The target is a putative beta-lactamase-inhibitor-like PepSY-like domain-containing protein from Alistipes.

Target sequence: MKRFWIALLGAGLFATAAFAGGDEVPVRMHELPDAAKTLVKKYFHDIEVVSATMEKGVAPSYEVKLADGTKIDFDARGEWTDVERPGGVVPDGLIPQPILKFVAANYPGRHVRGVERDGRNHEITLDNGLELKFNRRFRLVETDH

Starting antibody Fv, with heavy chain (HC) and light chain (LC) each numbered sequentially: VH: QVQLQHSGGGLEQPGGSLRISCAASGFDFDEVAFSWVRQAPGKGLQWVSTISANGGNTHYADSVRGRFTVSRDTSKNMVYLQMNSLRVEDTALYYCVKRDYLDHFWGQGTLVTVSS VL: DIQMTQSPATLSVSPGETVTLSCRASQSIYSGLAWYRHKAGQAPMILVSGASTLASGAPARFSGSGYGTEFTLTITSLQSEDFAVYYCLQYFSIPWTFGQGTKVEVK

Here is the predicted structure of the unmutated complex.
Amino acid sequence: MKRFWIALLGAGLFATAAFAGGDEVPVRMHELPDAAKTLVKKYFHDIEVVSATMEKGVAPSYEVKLADGTKIDFDARGEWTDVERPGGVVPDGLIPQPILKFVAANYPGRHVRGVERDGRNHEITLDNGLELKFNRRFRLVETDH
Amino acid sequence: QVQLQHSGGGLEQPGGSLRISCAASGFDFDEVAFSWVRQAPGKGLQWVSTISANGGNTHYADSVRGRFTVSRDTSKNMVYLQMNSLRVEDTALYYCVKRDYLDHFWGQGTLVTVSS
Amino acid sequence: DIQMTQSPATLSVSPGETVTLSCRASQSIYSGLAWYRHKAGQAPMILVSGASTLASGAPARFSGSGYGTEFTLTITSLQSEDFAVYYCLQYFSIPWTFGQGTKVEVK
């Protein structure tokens, strides 16, 4: 059993089930990949981290939850794959400019509350729940409610 | 060189109607939203209306909703504001505003005067 | 509706001075704030958008900062064309709302 799996995060929250052999284990922030730590520091430095977890597998994945309800998922390299901010706004720096321009032009007054990326494809969730899917050339390919 | 050329301003009486226009050039008209913003004499700036790039999303200030209609014509690169049931408080300099994500470009404005 | 409050209402200063204007939102608008300079007889000119991004064509002496509810515009080395009324605009939420303006006038 590794001591760092009993993560003593700043909020004092623990995922004790992780030591019973579950697929998710708590980790400390310093145990995240460097890219993940850099992203949290750059965009979310003013918001307390509530939990950080690692999902075991052939390649691990990571999740960080913040005090304002923000949830950020990372791949094994620490590259973000999902950012969700219920009741908030995803920082513009996490969203490709062509997508930001599209939203400003076609949905004035709406904001991005969630972004998911899979390779070069992006899925955006607006504050009204509208989902927009973009291909690798930043062309809209699907709109869902 | 972005240009927003206004037309259609003038004098009307209360209860009257007027259409003001904004001719756009120097950019891809279909890729941007437009807003109307007005300034009454001696007052600050007030947002009036917005129309999305595809024309499918329109928004209005409460003070004009039901009386004003924003529209656009892609074939002519024109933005319109149809103003019905005019009131004295609608007297203002009306600006057409091109909205690009971080850059906003304003035309010179057109004066609408509503008085008896 | 989100109310925007600017301060001060009027600022009397000399050319070449550095000034800071303030704008406060009644609730979080994140970075959805723009600053405008409006000289009499001219169209309003955008200076800053996204709270801190200098607009294309805006003089480098302008800078914006802030996030959430508190925002500032700083003008270094005031020029003759900077004696004008300044507005902040929140474009985060419909209806979009302007502050009441700050008049910057020569001392």

All structures and effects on binding described here are computed, and none has been tested by experiment.

LC Y30, in CDR-L1, hydrogen-bonds to the backbone of target G87 and rests against G88 and V89. What does Y30A do?

Result: The substitution is predicted to be deleterious, and the variant has no reliable pose. Alanine probably cannot reach the loop that the tyrosine covers.

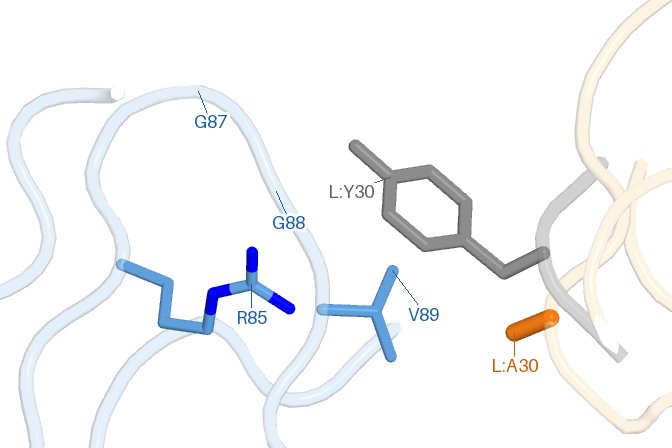
LC Y30A beside target R85, G87, G88 and V89, with the old side chain gray, the new one orange and the target's residues blue. The close-ups each come from a single predicted structure, whose polar contacts are dashed; some don't hold up in repeat predictions, and the text doesn't count them.

LC S93, in CDR-L3, only grazes target H111. How does S93K compare with the starting design?

Result: Predicted affinity is lower, and the binding arrangement is uncertain. So faint an original contact explains little, though the added positive charge may be unwelcome.

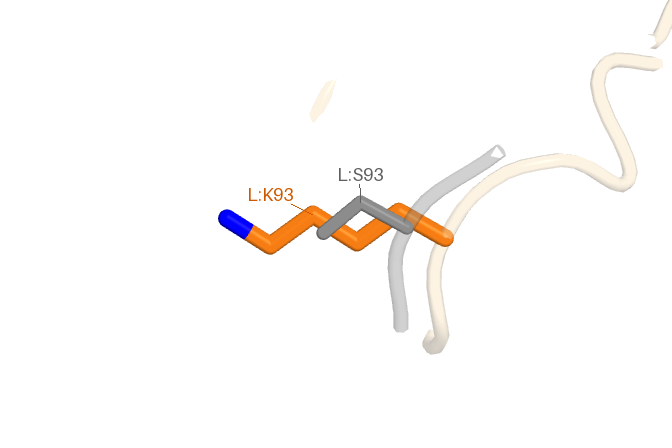
LC S93K, with no target residue near enough to draw.

HC S52, in CDR-H2, nestles against target N106 and P108. What happens with S52N?

Result: Predicted affinity is far lower, with no dependable placement of the antibody. The space where the target's helix gives way to a loop is probably too tight for asparagine.

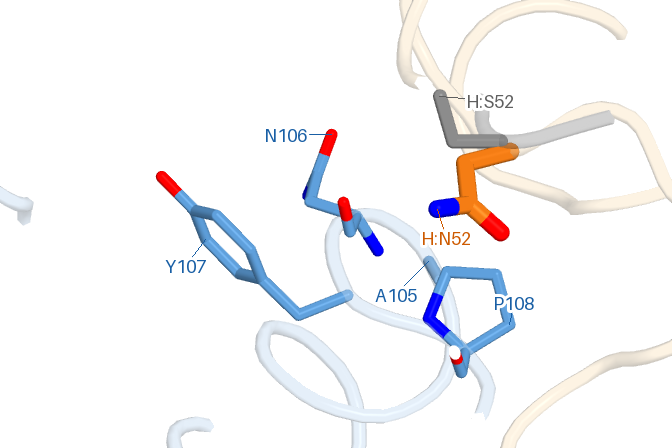
HC S52N, overlaid on the earlier design's pose, with target A105, N106, Y107 and P108.

HC A53, also in CDR-H2, lies against target A105, and their backbones share a hydrogen bond. How does A53L fare?

Result: It is predicted to be strongly deleterious, and the model settles on no clear complex. Backbone pairing requires a close approach, which leucine's bulk may prevent.

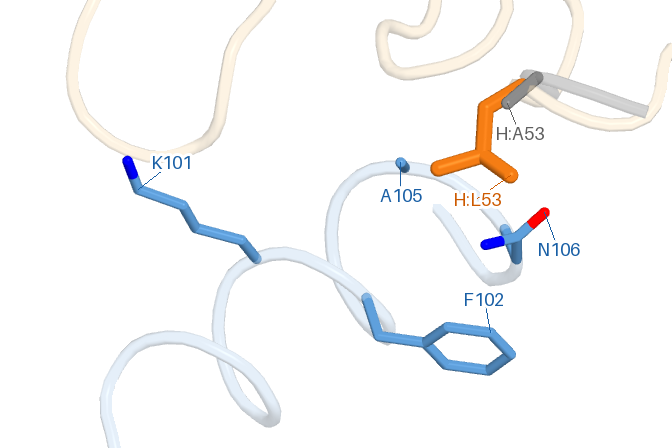
HC A53L, overlaid on the earlier design's pose, with target K101, F102, A105 and N106.

HC N54, next along that loop, just brushes target N106. What is the effect of N54A?

Result: Predicted affinity is much lower, and the pose is unresolved. The contacts do not account for this, although asparagine often stabilizes turns and may help shape CDR-H2.

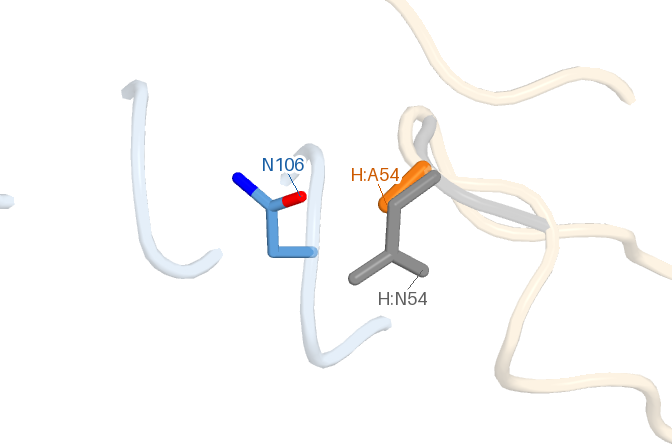
HC N54A, overlaid on the earlier design's pose, with target N106.

HC N57, further along CDR-H2, hydrogen-bonds to the backbone of target N106. What follows from N57S?

Result: The substitution is predicted to be highly deleterious, leaving no trustworthy pose. Serine can form hydrogen bonds too, but is probably too short to make this one.

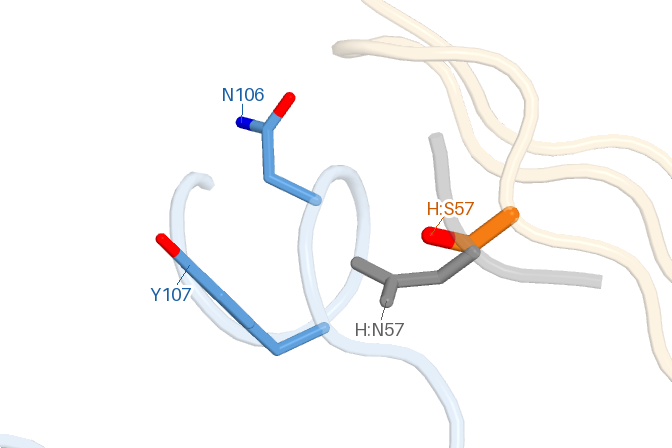
HC N57S near target N106 and Y107.

HC D100, in CDR-H3, makes only glancing contact with target K101. How does the charge reversal D100K turn out?

Result: Predicted affinity is far lower, and the antibody cannot be placed with confidence. Charges act over a distance, so an attraction to K101 has likely become a repulsion.

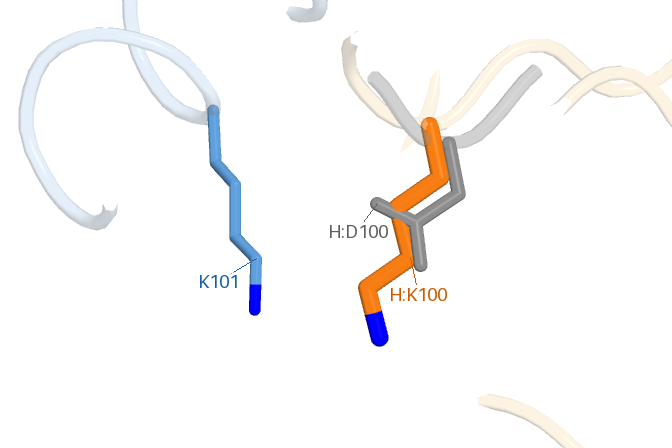
HC D100K near target K101.

LC I94, in CDR-L3, sits against target G109. What does I94F bring?

Result: It is predicted to be beneficial, and this variant replaces the starting design as the running best. The phenylalanine keeps the contact with G109 and extends to P108. Aromatic rings pair well with proline and can lie flat over glycine, which plausibly explains the gain.

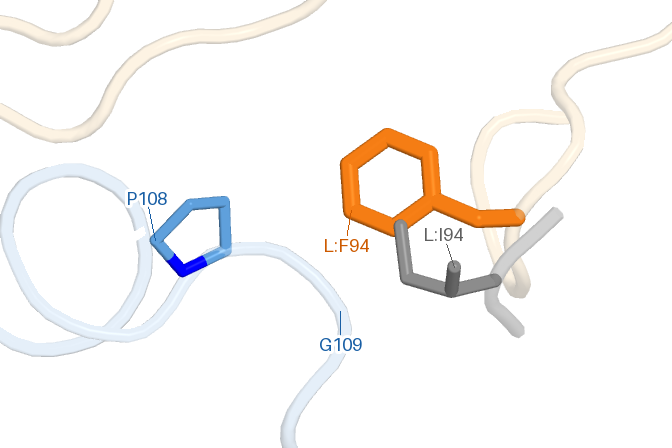
LC I94F with target P108 and G109.

HC R99, in CDR-H3, hydrogen-bonds to the backbone of target A104. What happens when R99V is added to the running best?

Result: Predicted affinity is higher, so R99V joins LC I94F in the running best. Valine makes no lasting contact with the target, but HC Y101 now reaches A104. Removing the arginine may let the tyrosine settle closer, or spare the cost of partly burying a charge. A hydrogen bond is not always worth the side chain that supplies it.

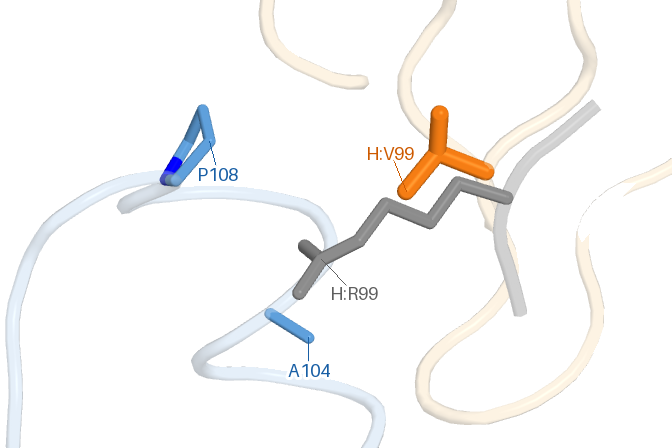
HC R99V with target A104 and P108.

HC V99 now has no steady partner on the target. What difference does V99M make?

Result: The substitution is predicted to be neutral, and the running best keeps valine. Methionine finds no steady partner either, although LC W96 picks up a contact with target P108. The earlier gain therefore seems to owe more to losing arginine than to any special fit of valine.

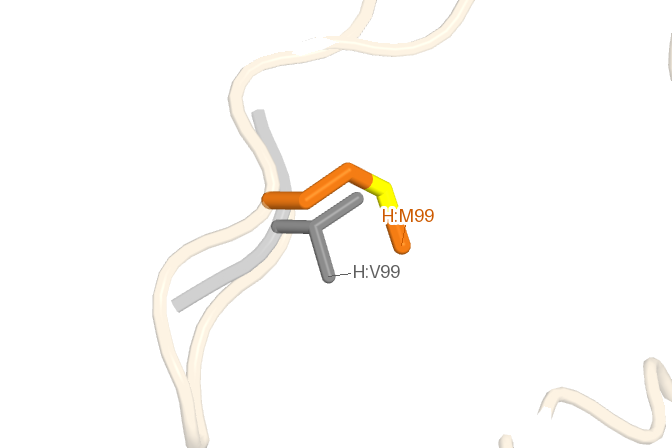
HC V99M, with no target residue within drawing range.

HC S52 still lies against target N106 and P108. How does S52A compare with the running best?

Result: Predicted affinity is higher, and S52A is carried forward with HC R99V and LC I94F. Alanine touches the same residues as serine. Taken with S52N, this suggests a snug site that prefers a small nonpolar group, perhaps because a hydroxyl there gives up water without gaining a partner.

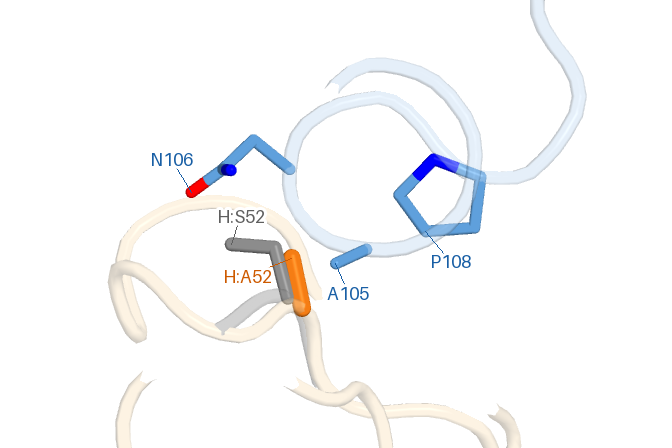
HC S52A with target A105, N106 and P108.

LC S93 makes no persistent target contact in the running best. What comes of S93Q?

Result: Predicted affinity is about the same, so serine stays. Glutamine also remains clear of the target. Tolerance of this long, neutral side chain hints that charge was the trouble with lysine, though the two were tried in different backgrounds.

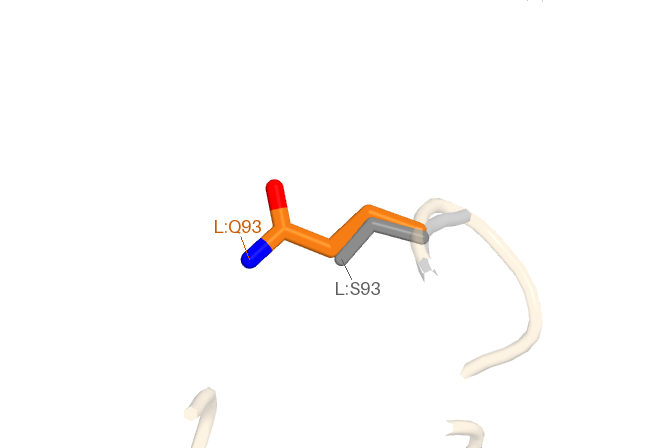
LC S93Q, with no target residue close enough to show.

HC Y101, in CDR-H3, hydrogen-bonds to target D92 and presses against D92, L100, K101 and A104. What is the consequence of Y101P?

Result: It is predicted to be severely deleterious and is not kept. Proline still meets K101 and A104, but loses L100 and all contact with D92. The tyrosine's reach and hydroxyl probably both matter, and proline may also distort the loop.

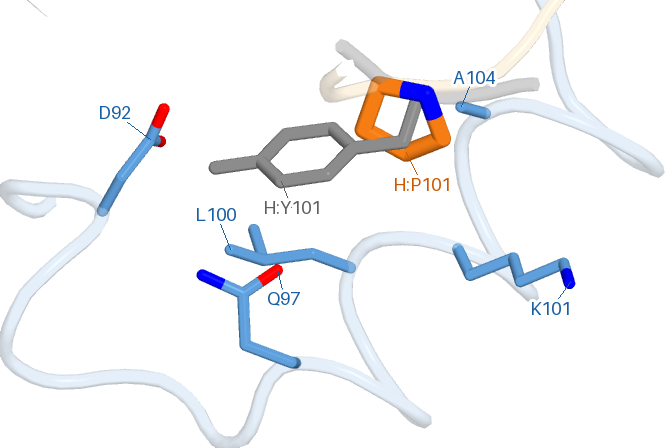
HC Y101P with target D92, Q97, L100, K101 and A104.

HC A33, in CDR-H1, rests on target A105. How does the design respond to A33P?

Result: Predicted affinity is lower, and alanine is retained. Proline still touches A105, but HC Y101 no longer lies snugly against D92 or A104. A bulkier, more rigid residue here may shift how the neighboring CDR-H3 meets the target.

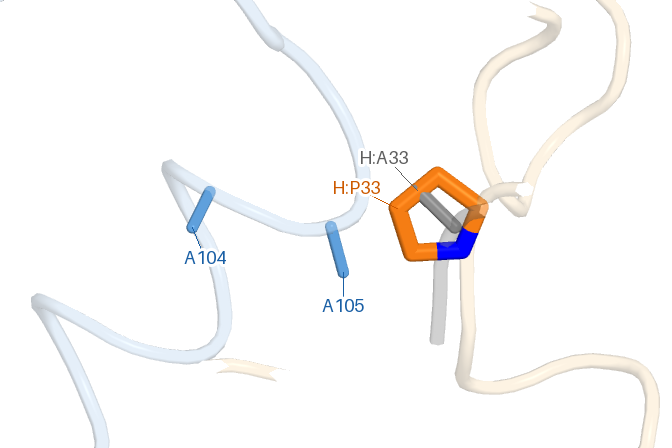
HC A33P with target A104 and A105.

HC A33 thus remains against target A105. What about A33I?

Result: The substitution is predicted to be strongly deleterious, and no convincing pose emerges. Together with A33P, this suggests that the helix face leaves room for little more than a methyl group.

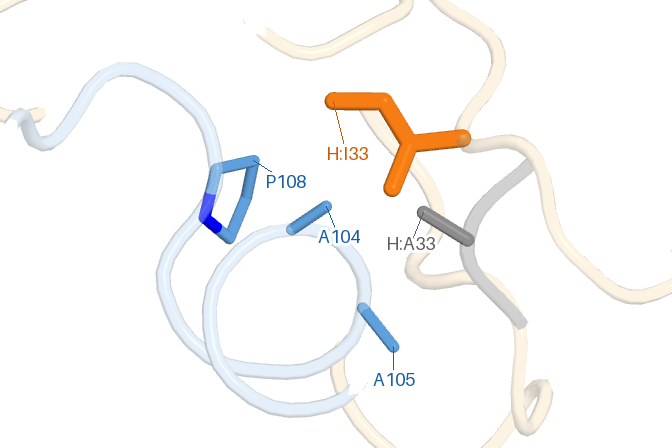
HC A33I with target A104, A105 and P108.

The best design overall carries HC S52A/R99V and LC I94F. Its predicted affinity is far higher than that of the starting design, and its interface is modeled with moderate confidence. In this model HC D100 forms a salt bridge with target K101, while LC Y30 touches V89 without its earlier hydrogen bond to G87.

Final sequences: VH: QVQLQHSGGGLEQPGGSLRISCAASGFDFDEVAFSWVRQAPGKGLQWVSTIAANGGNTHYADSVRGRFTVSRDTSKNMVYLQMNSLRVEDTALYYCVKVDYLDHFWGQGTLVTVSS VL: DIQMTQSPATLSVSPGETVTLSCRASQSIYSGLAWYRHKAGQAPMILVSGASTLASGAPARFSGSGYGTEFTLTITSLQSEDFAVYYCLQYFSFPWTFGQGTKVEVK

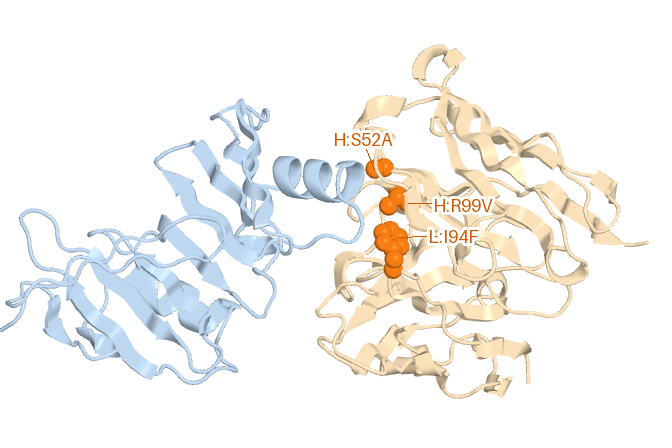
The whole final complex, with the target pale blue, the binder pale orange and the side chains that differ from the start as orange spheres.

The predictions favor a binder that approaches target A105, N106 and P108 closely with small residues: alanine at HC 33, 52 and 53, the last pairing its backbone with A105. They also favor keeping HC N57 for its hydrogen bond to the N106 backbone, and HC N54 for reasons less clear. Around this tight center, aromatic side chains are preferred: HC Y101 spanning target D92, L100, K101 and A104, LC F94 over P108 and G109, and LC Y30 against V89. LC F92 on target V89 and H111, and HC T50 on P108, also belong to the interface but were never varied. Charge is best placed as aspartate at HC 100, opposite target K101, with an uncharged residue such as valine or methionine at HC 99.

The models argue against added bulk at HC 33, 52 or 53, against shortening HC N54, N57, Y101 or LC Y30, and against the positive side chains seen at HC 99, HC 100 and LC 93.